# Mutating a nanobody against a bacterial deaminase-reductase domain protein

The target is a protein from Gammaproteobacteria that contains a bifunctional deaminase-reductase C-terminal domain; the sequence used may be a single domain of it. The site lies mostly on beta strands, along with the N-terminal loop, and mixes hydrophobic and charged residues. All structures and effects described here are predictions, with no binding measurements behind them.

Target sequence: MFGLGKQRLSLSTKECELIDNQISEVLHNVMARLISGDFLVAGGTSVLIKKYEIDSRPLIISICDDGVVDIAGQEKNVESISSLLRKNQ

Starting nanobody: EVQLVESGGGLVQPGGSLRLSCAASGFTILLAIMAWFRQAPGKEREFVAESLARIYTDYGASVVGRFTMSRDDSKNTVYLQMNSLRAEDTAVYYCAALRIFSDSDDFDYWGQGTLVTVSS

Predicted complex (target, then binder):
Amino acid sequence: MFGLGKQRLSLSTKECELIDNQISEVLHNVMARLISGDFLVAGGTSVLIKKYEIDSRPLIISICDDGVVDIAGQEKNVESISSLLRKNQ
Amino acid sequence: EVQLVESGGGLVQPGGSLRLSCAASGFTILLAIMAWFRQAPGKEREFVAESLARIYTDYGASVVGRFTMSRDDSKNTVYLQMNSLRAEDTAVYYCAALRIFSDSDDFDYWGQGTLVTVSS
Repeated sequence: MFGLGKQRLSLSTKECELIDNQISEVLHNVMARLISGDFLVAGGTSVLIKKYEIDSRPLIISICDDGVVDIAGQEKNVESISSLLRKNQ
Repeated sequence: EVQLVESGGGLVQPGGSLRLSCAASGFTILLAIMAWFRQAPGKEREFVAESLARIYTDYGASVVGRFTMSRDDSKNTVYLQMNSLRAEDTAVYYCAALRIFSDSDDFDYWGQGTLVTVSS
């Protein structure tokens, strides 16, 4: 363990656009700043990956085309953001 | 079958440079967090660097500014460029992977390591 963590979430919707909007709203409310995004395709799977910055630390959000979300970053931020996303359903 | 194979280790003088490679098979590095760790004799394994896609790279405090992690997606390979090497960088260097869409929350694939010796 290196101070980084990852959590996997399933939100109430599987629509990636709605998931991205929900996550963006939560991250805006905690003053996270969107830094960059990438769209990856491999083996018939596509993933939207976004990098945010919270308190000068990175937070990475991955949204798979099946609606599964992965959050990676500093353990405390991963825990707090995951908790907020679960409550916001 | 997932495999990670490190190469490029060797003997180098202080202040020198060395580039390590980690060739991955059985999965695509595009959908994984790829990392480098190192372990010196009698010490705990230490985080060196990690990367996700083209948008995230981070380094351990002891190597930031001297080491650079990169990737070649067409070869499914990650690299560690090590510059300004010091005696304390002597260790076995390991490549590790955590696939984005796995059930694991920790690195679950590891190479067997490549030895780097920095000798004054």

Numbering is sequential along each chain, with no antibody scheme applied. Every mutation is in the nanobody, and each variant is compared with the working design, the best one so far.

## 1. Position 103

The mutation is D to K at position 103 in CDR3, where the aspartate forms a salt bridge with target R8. The variant is predicted to bind worse and is dropped. It has no reliable pose, probably because an attractive charge pair becomes a repulsive one.

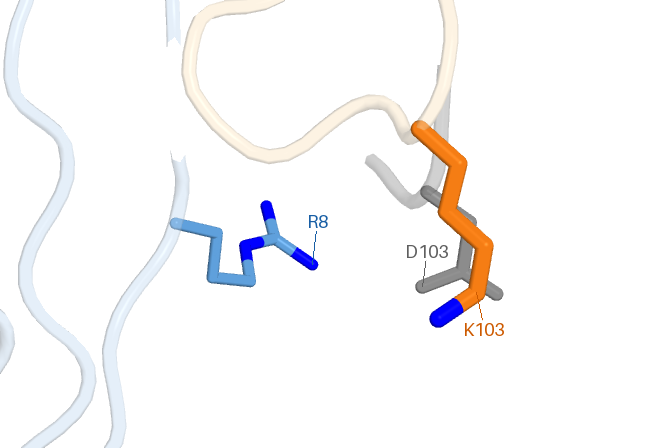
D to K at position 103 beside target R8, with the old side chain gray, the new one orange and target residues blue. These views use one predicted model apiece and draw its polar contacts as dashes; only those that persist from model to model count as bonds in the text.

## 2. Position 56

Y56 in CDR2 rests against target P58 and I60. With Y to K at position 56, the nanobody is predicted to bind worse, so tyrosine stays. The complex cannot be placed with confidence. A charged amine likely suits this nonpolar patch poorly.

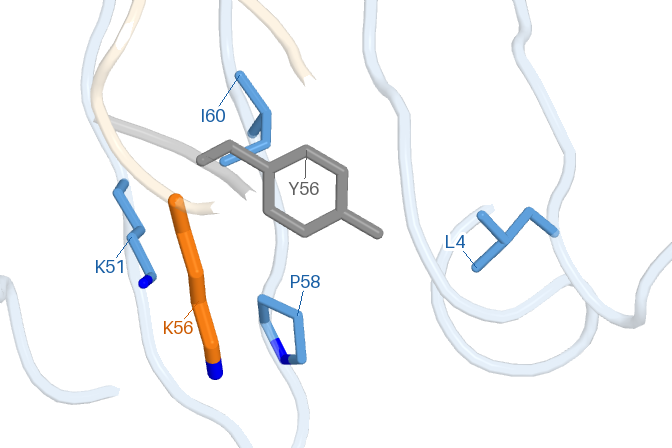
Y to K at position 56, overlaid on the earlier pose, with target K51, P58 and I60.

## 3. Positions 33 and 101

This variant combines I to R at position 33 with F to Y at position 101. I33 in CDR1 grazes target A72. F101 in CDR3 hydrogen-bonds through the backbone to target R8 and lies against R8, V47, C64, V68 and D70. The pair is predicted to bind worse and is discarded. No dependable pose emerges. Both mutations add polarity near hydrophobic surface, and either could be responsible.

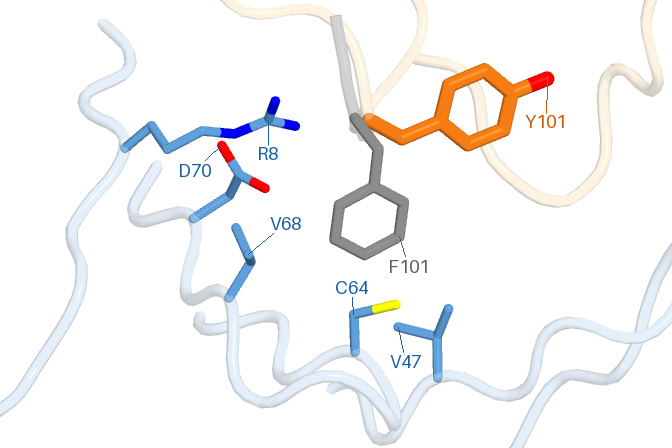
F to Y at position 101, overlaid on the earlier pose, among target R8, V47, C64, V68 and D70.

## 4. Position 31

L31 in CDR1 contacts target A42 and V47. Changing L to R at position 31 gives a variant that is predicted to bind worse and is set aside. Its placement is uncertain, but these nonpolar partners would offer little to compensate for burying a charge.

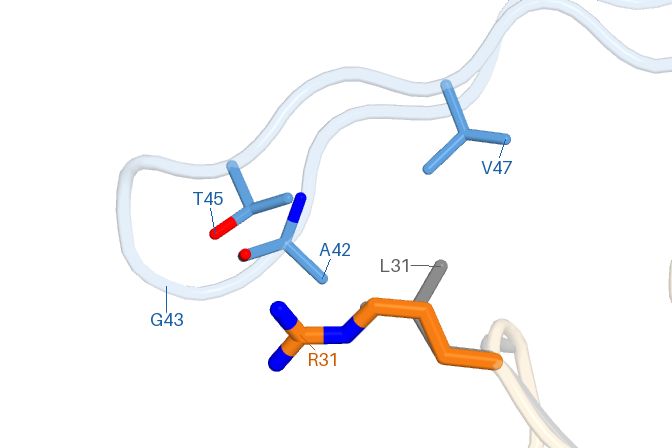
L to R at position 31, overlaid on the earlier pose, near target A42, T45 and V47.

## 5. Position 31

The mutation is L to I at position 31, against the same target A42 and V47. This variant is predicted to bind worse, and leucine remains. Again the pose is unresolved. Isoleucine is similarly hydrophobic but branches nearer the backbone, which suggests that shape matters here.

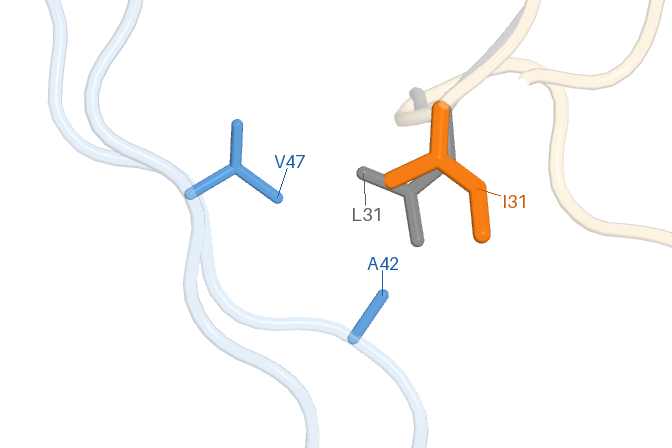
L to I at position 31, overlaid on the earlier pose, with target A42 and V47.

## 6. Position 56

Y to M at position 56 replaces the ring lying on target P58 and I60. The variant is predicted to bind better and becomes the working design. M56 contacts target K51 instead. Nanobody A53 gains target L40, and I55 gains packing and a backbone hydrogen bond with target S36, while F101 stops packing against R8. A flexible, uncharged side chain may let CDR2 settle closer.

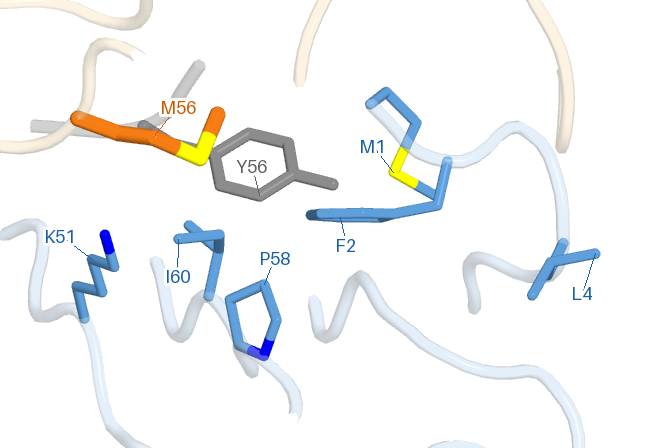
Y to M at position 56, with target K51, P58 and I60.

## 7. Position 100

In the working design, I100 in CDR3 leans on target I49. With I to L at position 100, the nanobody is predicted to bind better, and the mutation is kept. L100 only brushes target K6, I49, S62 and D70. Nanobody M56 gains target I60, while I55 loses its S36 hydrogen bond and its packing on D38 and I60. These contacts do not explain the improvement.

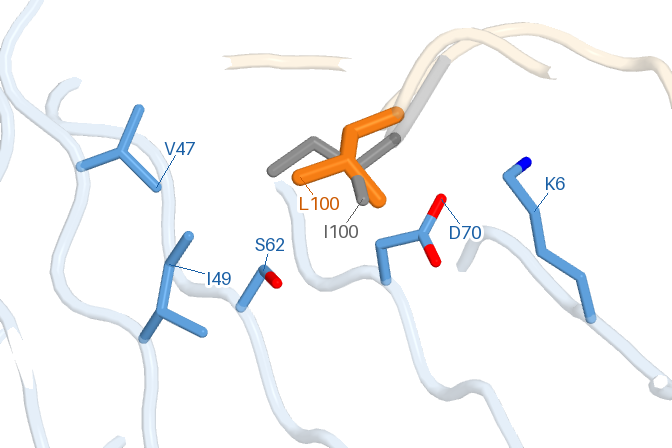
I to L at position 100, with target K6, I49, S62 and D70.

## 8. Positions 52 and 105

The mutations are L to I at position 52 and D to S at position 105. L52 in CDR2 contacts target I60, and D105 in CDR3 skims target L4 and K6. Together they are predicted to bind better, and both are carried forward. I52 retains I60, S105 lightly touches target L4, G5 and K6, and nanobody M56 reaches target P58. A small neutral residue may fit more easily along the target strand, but the two effects cannot be separated.

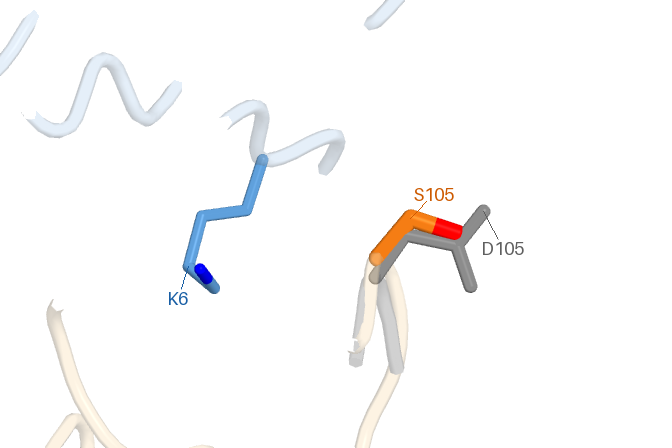
D to S at position 105, beside target K6.

## 9. Position 33

I33 makes only marginal contact with target L4, K6 and A72. The variant with I to Y at position 33 is predicted to bind better and takes over as the working design. Y33 packs against target L4, I60 and A72, likely filling space that isoleucine left open. Nanobody L30 and L31 both gain target L40, and I52 shifts from target I60 to I49.

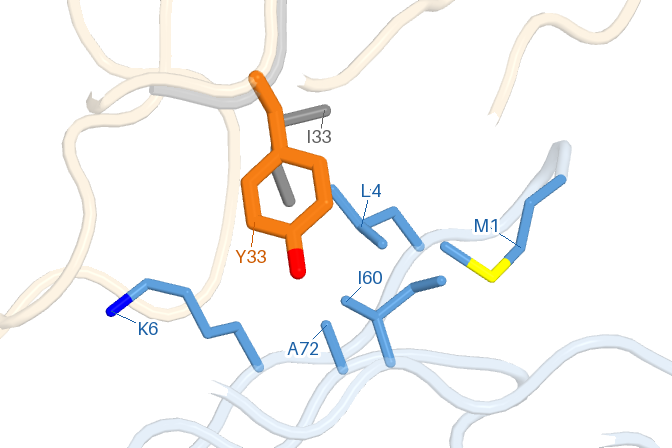
I to Y at position 33, with target L4, I60 and A72.

## 10. Position 103

D to W at position 103 replaces the aspartate paired with target R8. The variant is predicted to bind far worse and is rejected. W103 hardly reaches R8. The backbone hydrogen bond between nanobody S105 and target K6 disappears, as does the contact of M56 with target P58. Taken with the lysine variant, this suggests that the salt bridge helps anchor CDR3.

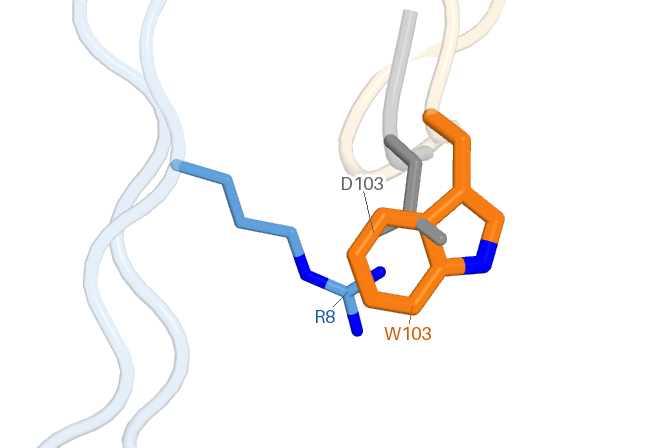
D to W at position 103, beside target R8.

## 11. Position 33

Y to F at position 33 removes the hydroxyl from the ring contacting target L4, I60 and A72. The nanobody is predicted to bind about as well, and tyrosine is retained. F33 keeps I60 and A72 and trades L4 for target F2. The ring appears to matter more than its hydroxyl.

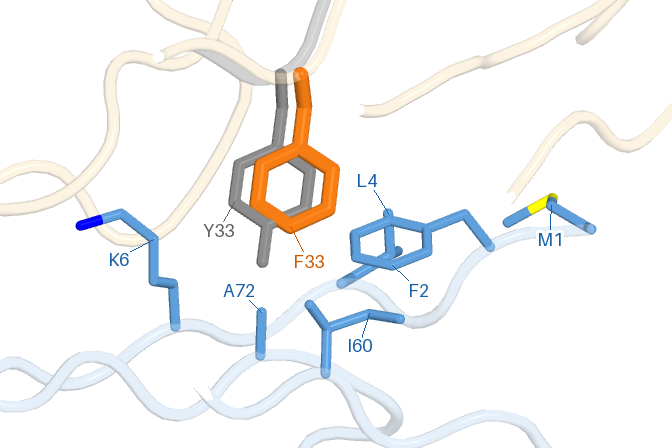
Y to F at position 33, with target F2, L4, I60 and A72.

## 12. Position 107

F107 in CDR3 sits on target L4. After F to V at position 107, predicted binding is essentially unchanged, and the working design stands. V107 contacts target F2, which leaves nanobody F47 and meets Y33 and A35. Y33 also gains target M1 but loses L4 and A72. The target's N-terminus seems able to repack at little cost.

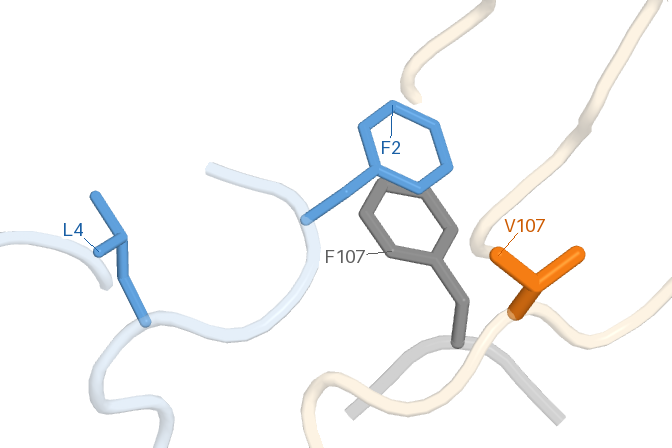
F to V at position 107, with target F2 and L4.

## 13. Positions 28 and 99

This variant pairs T to R at position 28 with R to S at position 99. T28 in CDR1 grazes target A42, and R99 in CDR3 grazes target K6 and D70. It is predicted to bind far worse, and neither mutation is kept. No trustworthy pose is found, and such faint original contacts explain neither the loss nor which mutation causes it.

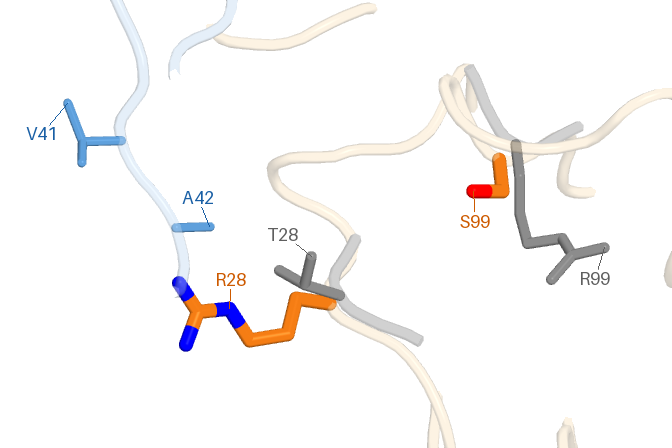
T to R at position 28 and R to S at position 99, with target V41 and A42.

## 14. Positions 31 and 33

L to H at position 31 accompanies Y to W at position 33. L31 now contacts target L40, A42 and V47, and Y33 contacts target L4, I60 and A72. The combination is predicted to bind far worse and is dropped. Its binding mode is uncertain. Histidine may be too polar, tryptophan too large, or both.

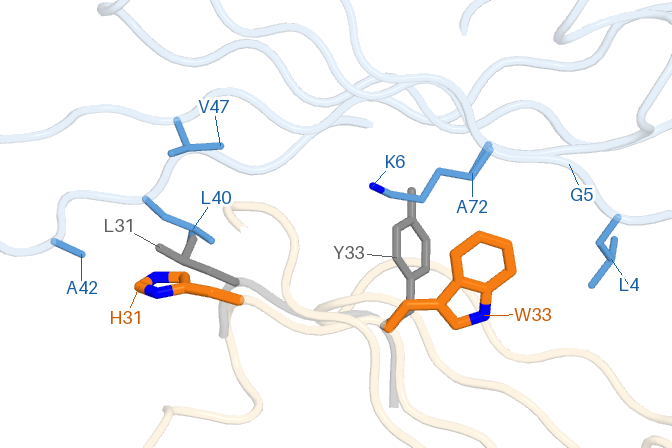
L to H at position 31 and Y to W at position 33, with target L4, L40, A42, V47 and A72.

## 15. Position 28

The mutation is T to V at position 28, which lies just within reach of target A42. The variant is predicted to bind far worse, so threonine stays. The pose is unreliable, and the original contact does not account for the loss. Valine is similar in size, so the threonine hydroxyl may help support CDR1.

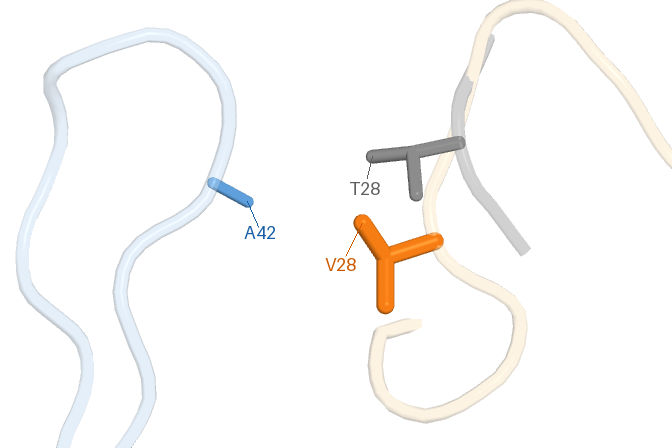
T to V at position 28, overlaid near target A42.

## 16. Position 50

E50 in CDR2 packs against target M1 and hydrogen-bonds to its backbone. With E to D at position 50, the nanobody is predicted to bind worse, and glutamate is kept. D50 preserves both interactions, and nanobody I55 gains target D38. However, L30 and L31 lose target L40, and Y33 loses target L4. Holding M1 with a shorter side chain may shift the interface at CDR1's expense.

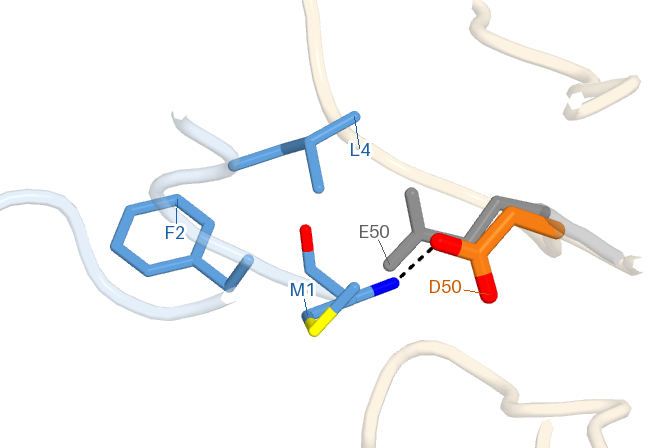
E to D at position 50, with target M1, F2 and L4.

## 17. Position 106

D106 in CDR3 skims target L4. The variant with D to Y at position 106 is predicted to bind about equally well and is not adopted. Y106 stays just as peripheral, while nanobody Y33 exchanges target L4 for K6. This position probably contributes little.

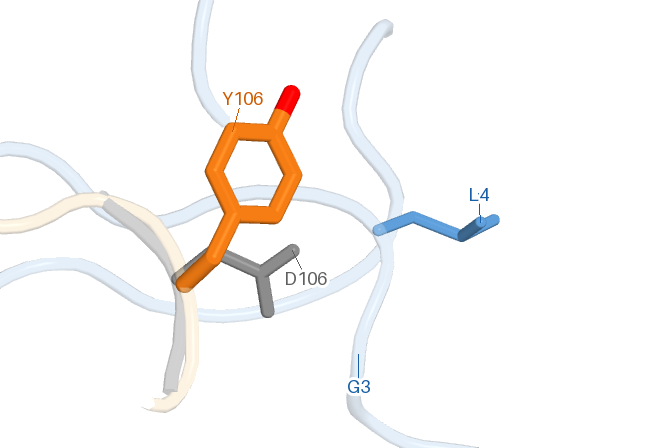
D to Y at position 106, with target G3 and L4.

## The final design

The best design is variant 9, which carries Y33, I52, M56, L100 and S105. It is predicted to bind far better than the starting nanobody, and its interface is modelled with confidence.

Final nanobody: EVQLVESGGGLVQPGGSLRLSCAASGFTILLAYMAWFRQAPGKEREFVAESIARIMTDYGASVVGRFTMSRDDSKNTVYLQMNSLRAEDTAVYYCAALRLFSDSSDFDYWGQGTLVTVSS

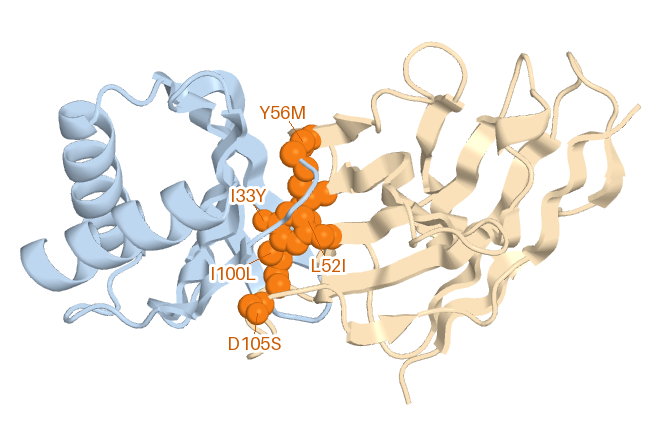
The final complex, with the target pale blue, the nanobody pale orange and side chains that differ from the start as orange spheres.

## What the predictions favor

The predictions favor a CDR3 that runs along the target strand, making backbone hydrogen bonds to target K6 and R8. Nanobody D103 supplies a negative charge for R8, and F101 sits among target V47, I63, C64, V68 and V69. Leucine is preferred to isoleucine at position 100.

In CDR1, the favored residues are threonine at 28, leucine at 31 against target L40, A42 and V47, and tyrosine or phenylalanine at 33 against target I60 and A72. In CDR2, they are glutamate at 50 to reach target M1 and methionine at 56 over target P58 and I60. Nanobody R54 pairs with target D38, though it is never varied. Positions 106 and 107 tolerate the substitutions tried.

The predictions argue against giving up the salt bridge to target R8 or putting a positive charge at nanobody position 31 or 56. Conservative changes also need care, since isoleucine at 31, valine at 28 and aspartate at 50 are each predicted to weaken binding.